# Fitting a minibinder to a RidA family protein

The target is a member of the RidA family, proteins best known for clearing reactive enamine and imine intermediates from metabolism. The site covers one face of a helix, the loop that follows it, and nearby residues including the end of the chain. The binder is a 70-residue minibinder that meets this surface with four strands and a loop.

Target sequence: MAPSTAAEAAKPPFSGAVQVGNTLYLSGNIGLDENRRVPDTADAEARLLLDAVQKTLRDAGFTMDDLVFVQVFCSDVKHYDAFNKVYRTYFKKEFPARAFVGAGTLLFNARFEMQAIAVLRK

Starting binder: GVTLDLKKVSETRRVVIITLPAREAENKKIVQFFKDIGYKVMKEHKAENVLLSFVDKKTGSVLFDIRLRN

All structures and outcomes here are computed predictions, with no lab measurement behind them. Each candidate is built on the best design so far, called the baseline, and compared with it.

## Contacts around the target's loop

The first candidate is R13N/V62L. Binder R13, on strand 2, hydrogen-bonds to target Q19 and the backbone of A60 and rests against L120, while binder V62, in a loop, touches target Q54. In this binder, the pair is predicted to reduce binding. The variant cannot be placed reliably on the target. Asparagine may be too short to reach the arginine's partners, though V62L could also contribute.

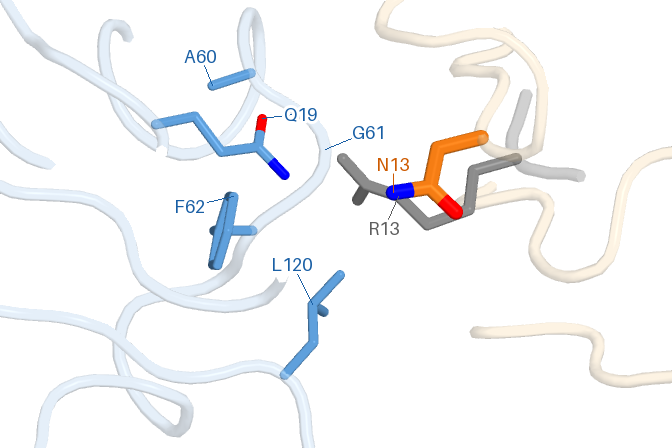
R13N near target Q19, A60 and L120, with the old side chain in gray, the new one in orange and target residues in blue. Dashes in these pictures mark polar contacts in a single prediction; the discussion ignores those that don't recur across predictions.

Next comes K7N/R67K. Binder K7, on strand 1, lies against target D59. Binder R67, on strand 4, forms a salt bridge with target D66 and a hydrogen bond to the backbone of G61. With these changes, the binder ends up with worse predicted binding, and its position is uncertain. Lysine keeps the charge but lacks arginine's broad hydrogen-bonding head, which may matter here, as may the shorter side chain at position 7.

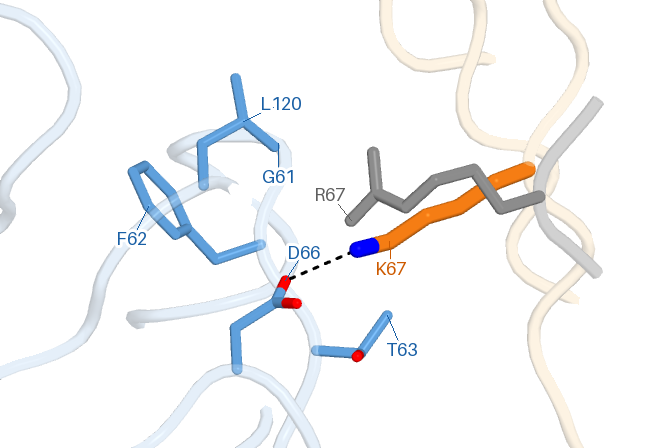
R67K beside target G61, T63 and D66.

## Strand 3 and its neighbours

N49M/D65N changes binder N49, a strand 3 residue with no consistent target contact, and binder D65, which sits on strand 4 against target T63. Once both are in place, binding is expected to increase greatly over the baseline, and this candidate takes its place.

M49 now rests on target L120, N65 still touches T63, and the unchanged binder S53 gains a hydrogen bond to target R58. Methionine's flexible, nonpolar chain is a plausible match for leucine, but the paired changes leave the credit unassigned.

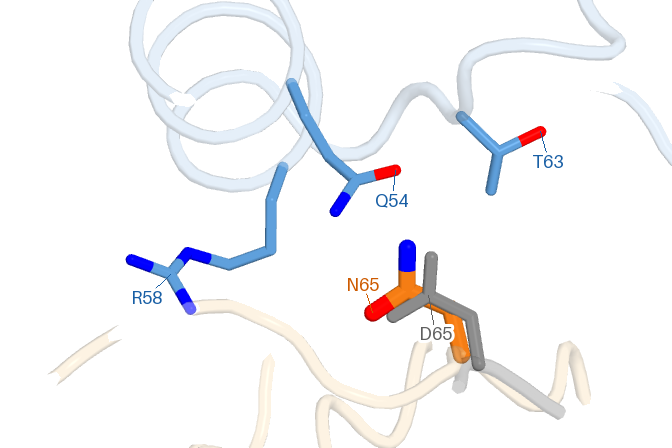
D65N with target Q54, R58 and T63.

In S53D/R69P, the binder's strand 3 serine that touches and hydrogen-bonds to target R58 becomes aspartate. Binder R69, on strand 4, which bonds to the backbone of target R121 and lies along K122, becomes proline. Predicted affinity is far lower than the baseline's, and no dependable arrangement emerges. Aspartate beside arginine looks attractive on paper, but it may fit poorly, or proline may disrupt the strand enough to hide any benefit.

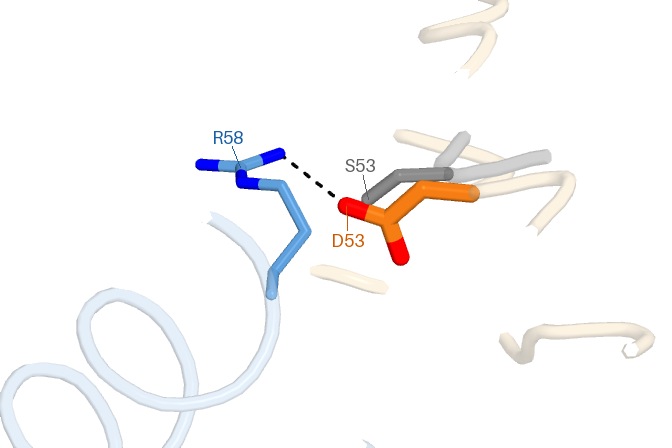
S53D next to target R58.

V9L/S53Q enlarges binder V9, which touches target A60 from strand 1, and binder S53, the partner of target R58. In this binder, the changes sharply reduce predicted binding. The modelled complex is too uncertain to show new contacts, but either larger side chain could crowd a closely fitting surface.

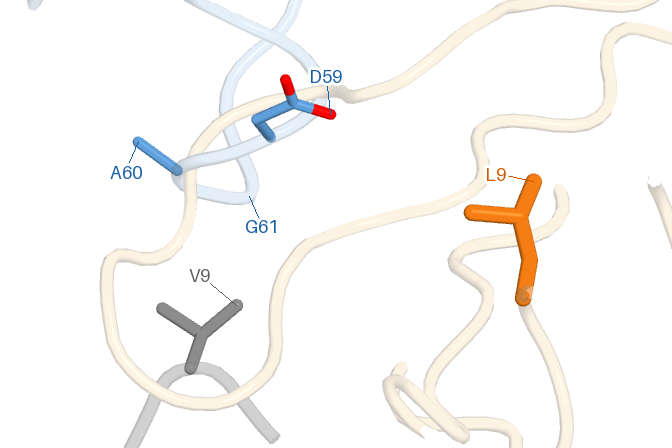
V9L near target D59, A60 and G61, with the variant laid onto the baseline's pose.

L51F/S53P alters two neighbours on strand 3. Binder L51 nestles against target R58, G61 and T63, and binder S53 bonds to R58. Here the binder ends up binding far worse in the prediction, with no clear placement. Proline removes both the serine hydroxyl and a backbone NH used in strand pairing, and phenylalanine may be too bulky for leucine's spot.

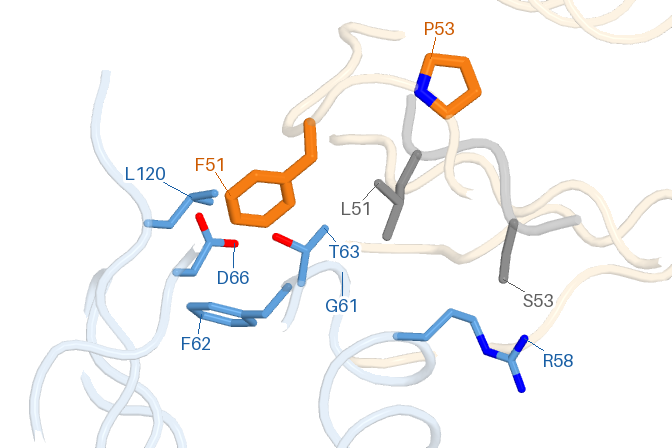
L51F/S53P superimposed on the baseline's pose, near target R58, G61 and T63.

V9L/R69L puts leucine at the binder's contact with target A60 and at its contact with R121 and K122. With this variant, binding is expected to fall far below the baseline. Its contacts cannot be read reliably. A leucine side chain cannot donate arginine's hydrogen bond, which offers one explanation, and extra bulk at position 9 offers another.

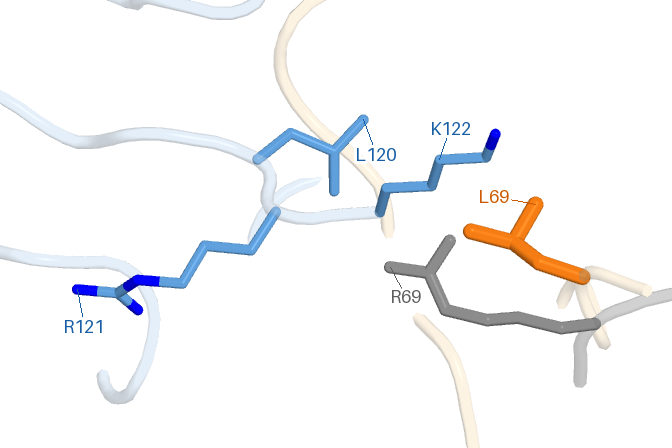
R69L near target L120, R121 and K122, overlaid on the baseline's pose.

L51Y/R69M replaces the binder leucine lying on target R58, G61 and T63, along with the arginine that reaches the backbone of target R121. Computed affinity is much lower than the baseline's, and the binder's position is unresolved. Both aromatic replacements at 51 accompany large losses, consistent with limited room, but methionine at 69 also gives up arginine's hydrogen bonding.

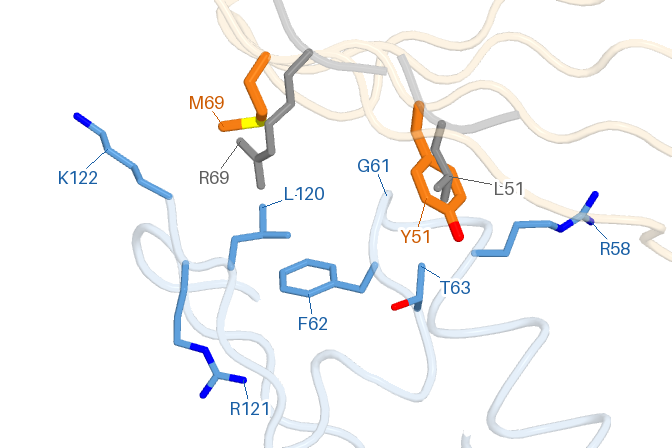
L51Y/R69M with target R58, G61, T63, R121 and K122.

V9L/S53Y returns to the binder valine on target A60 and the serine on target R58. In this binder, the combination greatly weakens predicted binding and yields no trustworthy complex. Aspartate, glutamine, proline and tyrosine at 53 all appear in much poorer candidates, suggesting that a small hydroxyl suits the position. Each comes with a second change, however, as does every V9L.

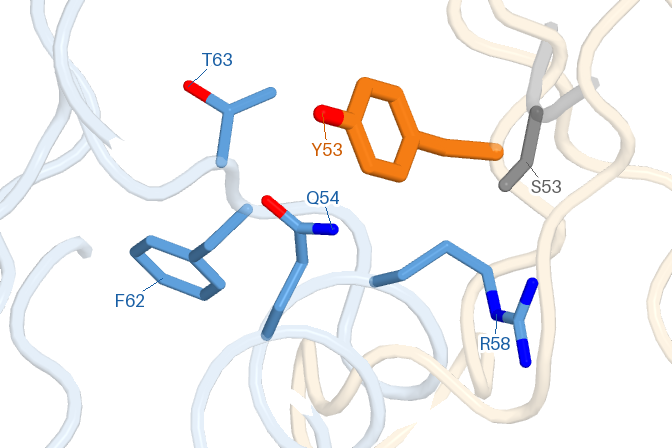
S53Y near target Q54, R58 and T63, laid onto the baseline's pose.

## The loop leading into strand 4

S61R/F64D changes binder S61, a loop residue that hydrogen-bonds to target D51, and binder F64, which only grazes target K92 from strand 4. With this pair, the binder ends up with better predicted binding, and both changes join the baseline.

Binder R61 forms a salt bridge with target D51, and binder D64 forms one with target K92. Binder N65 also gains a backbone hydrogen bond to K92. Giving each of these charged target residues an oppositely charged partner probably explains the gain, although the share of each change is unknown.

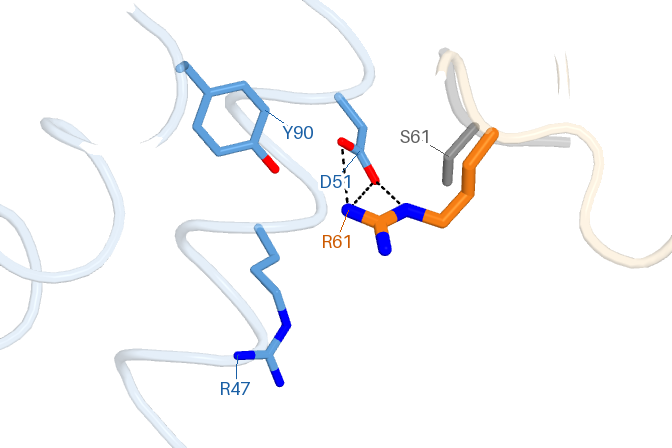
S61R among target R47, D51 and Y90.

V62I/N65D enlarges the binder valine touching target Q54 and restores aspartate at binder position 65, whose backbone bonds to target K92. Once these changes are made, binding is expected to increase relative to the baseline, so both are carried forward.

I62 spreads across target Q54, K55 and R58, and binder D65 keeps the backbone bond. Isoleucine's extra carbon may improve packing along the stems of those long helix side chains. Since opposite swaps at 65 each appear in an improved candidate, neither asparagine nor aspartate is clearly preferred.

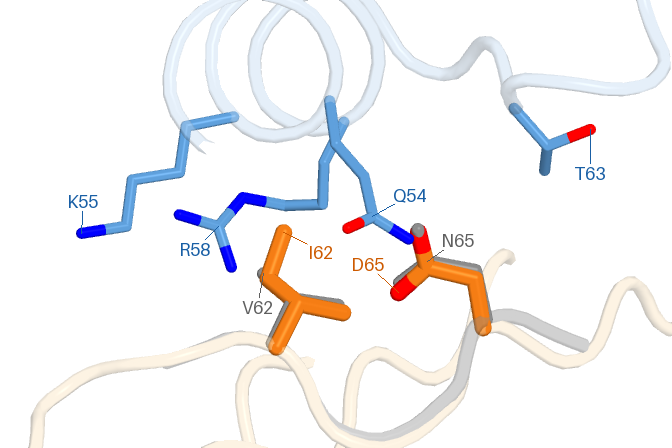
V62I/N65D with target Q54, K55, R58 and T63.

## Along strand 4

D65Y/R67L replaces binder D65, with its backbone bond to target K92, and binder R67, which links target D66 and the G61 backbone. In this binder, the changes are predicted to reduce binding severely.

Y65 keeps the backbone bond, lies against target T63 and K92, and hydrogen-bonds to the target's own D65. L67 finds no lasting partner. Elsewhere, binder V9 picks up target G61, but binder R13 and R69 lose their bonds to the backbones of A60 and R121. Removing R67 may let the sheet shift, at a cost that tyrosine's added contacts do not repay.

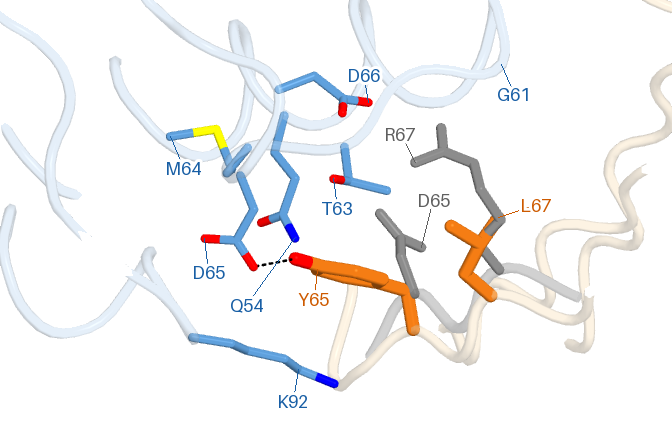
D65Y/R67L near target G61, T63, D65, D66 and K92.

D65E/R67I changes the same binder residues, the partners of target K92 and of G61 and D66. The binder ends up with far worse modelled binding. E65 keeps the backbone bond and adds a hydrogen bond to target Q54, while I67 touches T63. Again V9 gains target G61, and R13 and R69 lose the same backbone bonds. The repeated pattern, with very different residues at 65, points to the missing arginine as the likely cause.

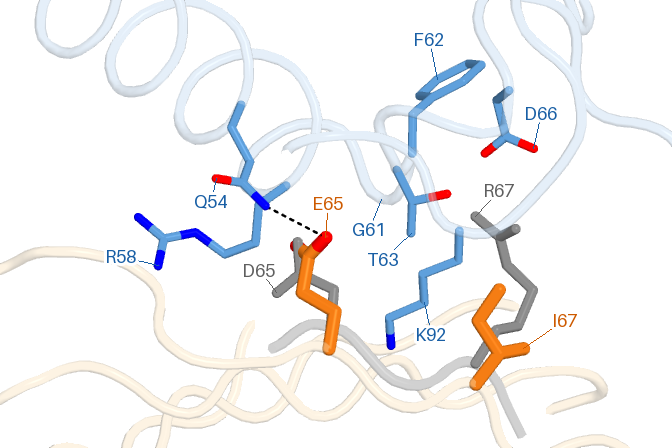
D65E/R67I near target Q54, T63, D66 and K92.

## The sheet facing the end of the helix

R13Y/I17W places aromatic rings on strand 2. In the baseline, binder R13 bonds to the backbones of target A60 and G61 and touches L120, while binder I17 rests on target R58. Predicted affinity is far below the baseline's, with no reliable picture of the complex. Tyrosine, like asparagine, probably cannot reproduce arginine's bonding, and tryptophan may crowd R58.

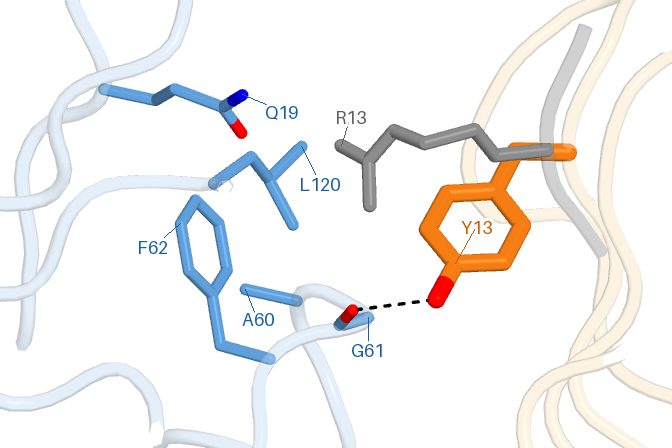
R13Y beside target Q19, A60, G61 and L120.

V15E/R67Y changes binder V15, which touches target R58 from strand 2, and the binder arginine that holds target G61 and D66. With this variant, binding is expected to drop steeply, and the new contacts are uncertain. The result fits the other R67 replacements, though a charge at 15 could also disturb nonpolar packing around R58.

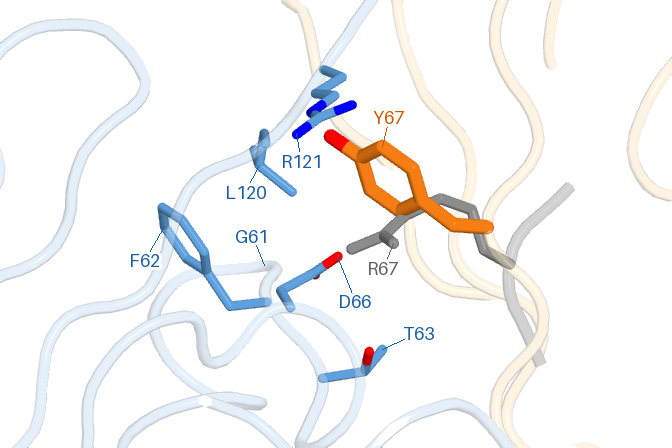
R67Y with target G61, T63 and D66.

V9A/V55Y trims the binder valine on target A60 and enlarges binder V55, a strand 3 residue that just brushes target R58. Computed affinity is much lower than the baseline's, and there is no dependable structure to explain why. Alanine may leave a gap, or tyrosine may not fit.

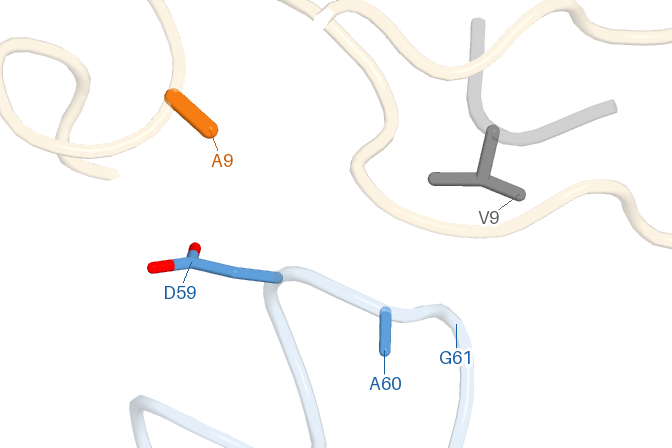
V9A near target D59, A60 and G61, overlaid on the baseline's pose.

## The whole interface

The best design overall is the baseline reached with V62I/N65D. It differs from the start by N49M/S61R/V62I/F64D, has a confidently modelled interface, and is predicted to bind far better.

Final binder: GVTLDLKKVSETRRVVIITLPAREAENKKIVQFFKDIGYKVMKEHKAEMVLLSFVDKKTGRILDDIRLRN

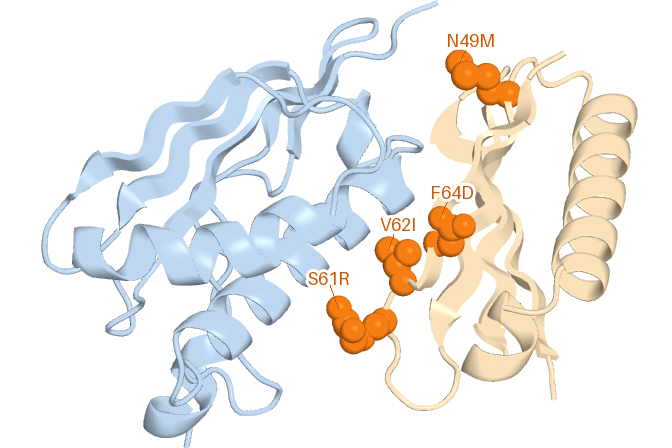
The final complex, with the target in pale blue, the binder in pale orange and side chains that differ from the start as orange spheres.

The predictions favor compact side chains around target R58: aliphatic residues at binder positions 15, 17, 51 and 62, and a hydrogen-bonding serine at 53. Valine at 9 appears to suit target A60. Methionine at 49 is retained, but its contact with target L120 does not persist in the final model, so its role is less certain.

Around this packing, they favor arginines at binder positions 13, 67 and 69 that reach the target's backbone, with the strongest case for R67, which also pairs with target D66. They favor matched charges at the edges too, with binder R61, D64 and E48 facing target D51, K92 and K122, respectively. R61 also hydrogen-bonds to target Y90, although it sits close to the like charge of target R47. Binder position 65 bonds through its backbone and seems to accept aspartate or asparagine.

Because every change comes paired with another, these preferences remain inferences. Within that limit, the predictions argue against proline in the strands, bulky rings near target R58, and replacing the arginines that bond to the target's backbone.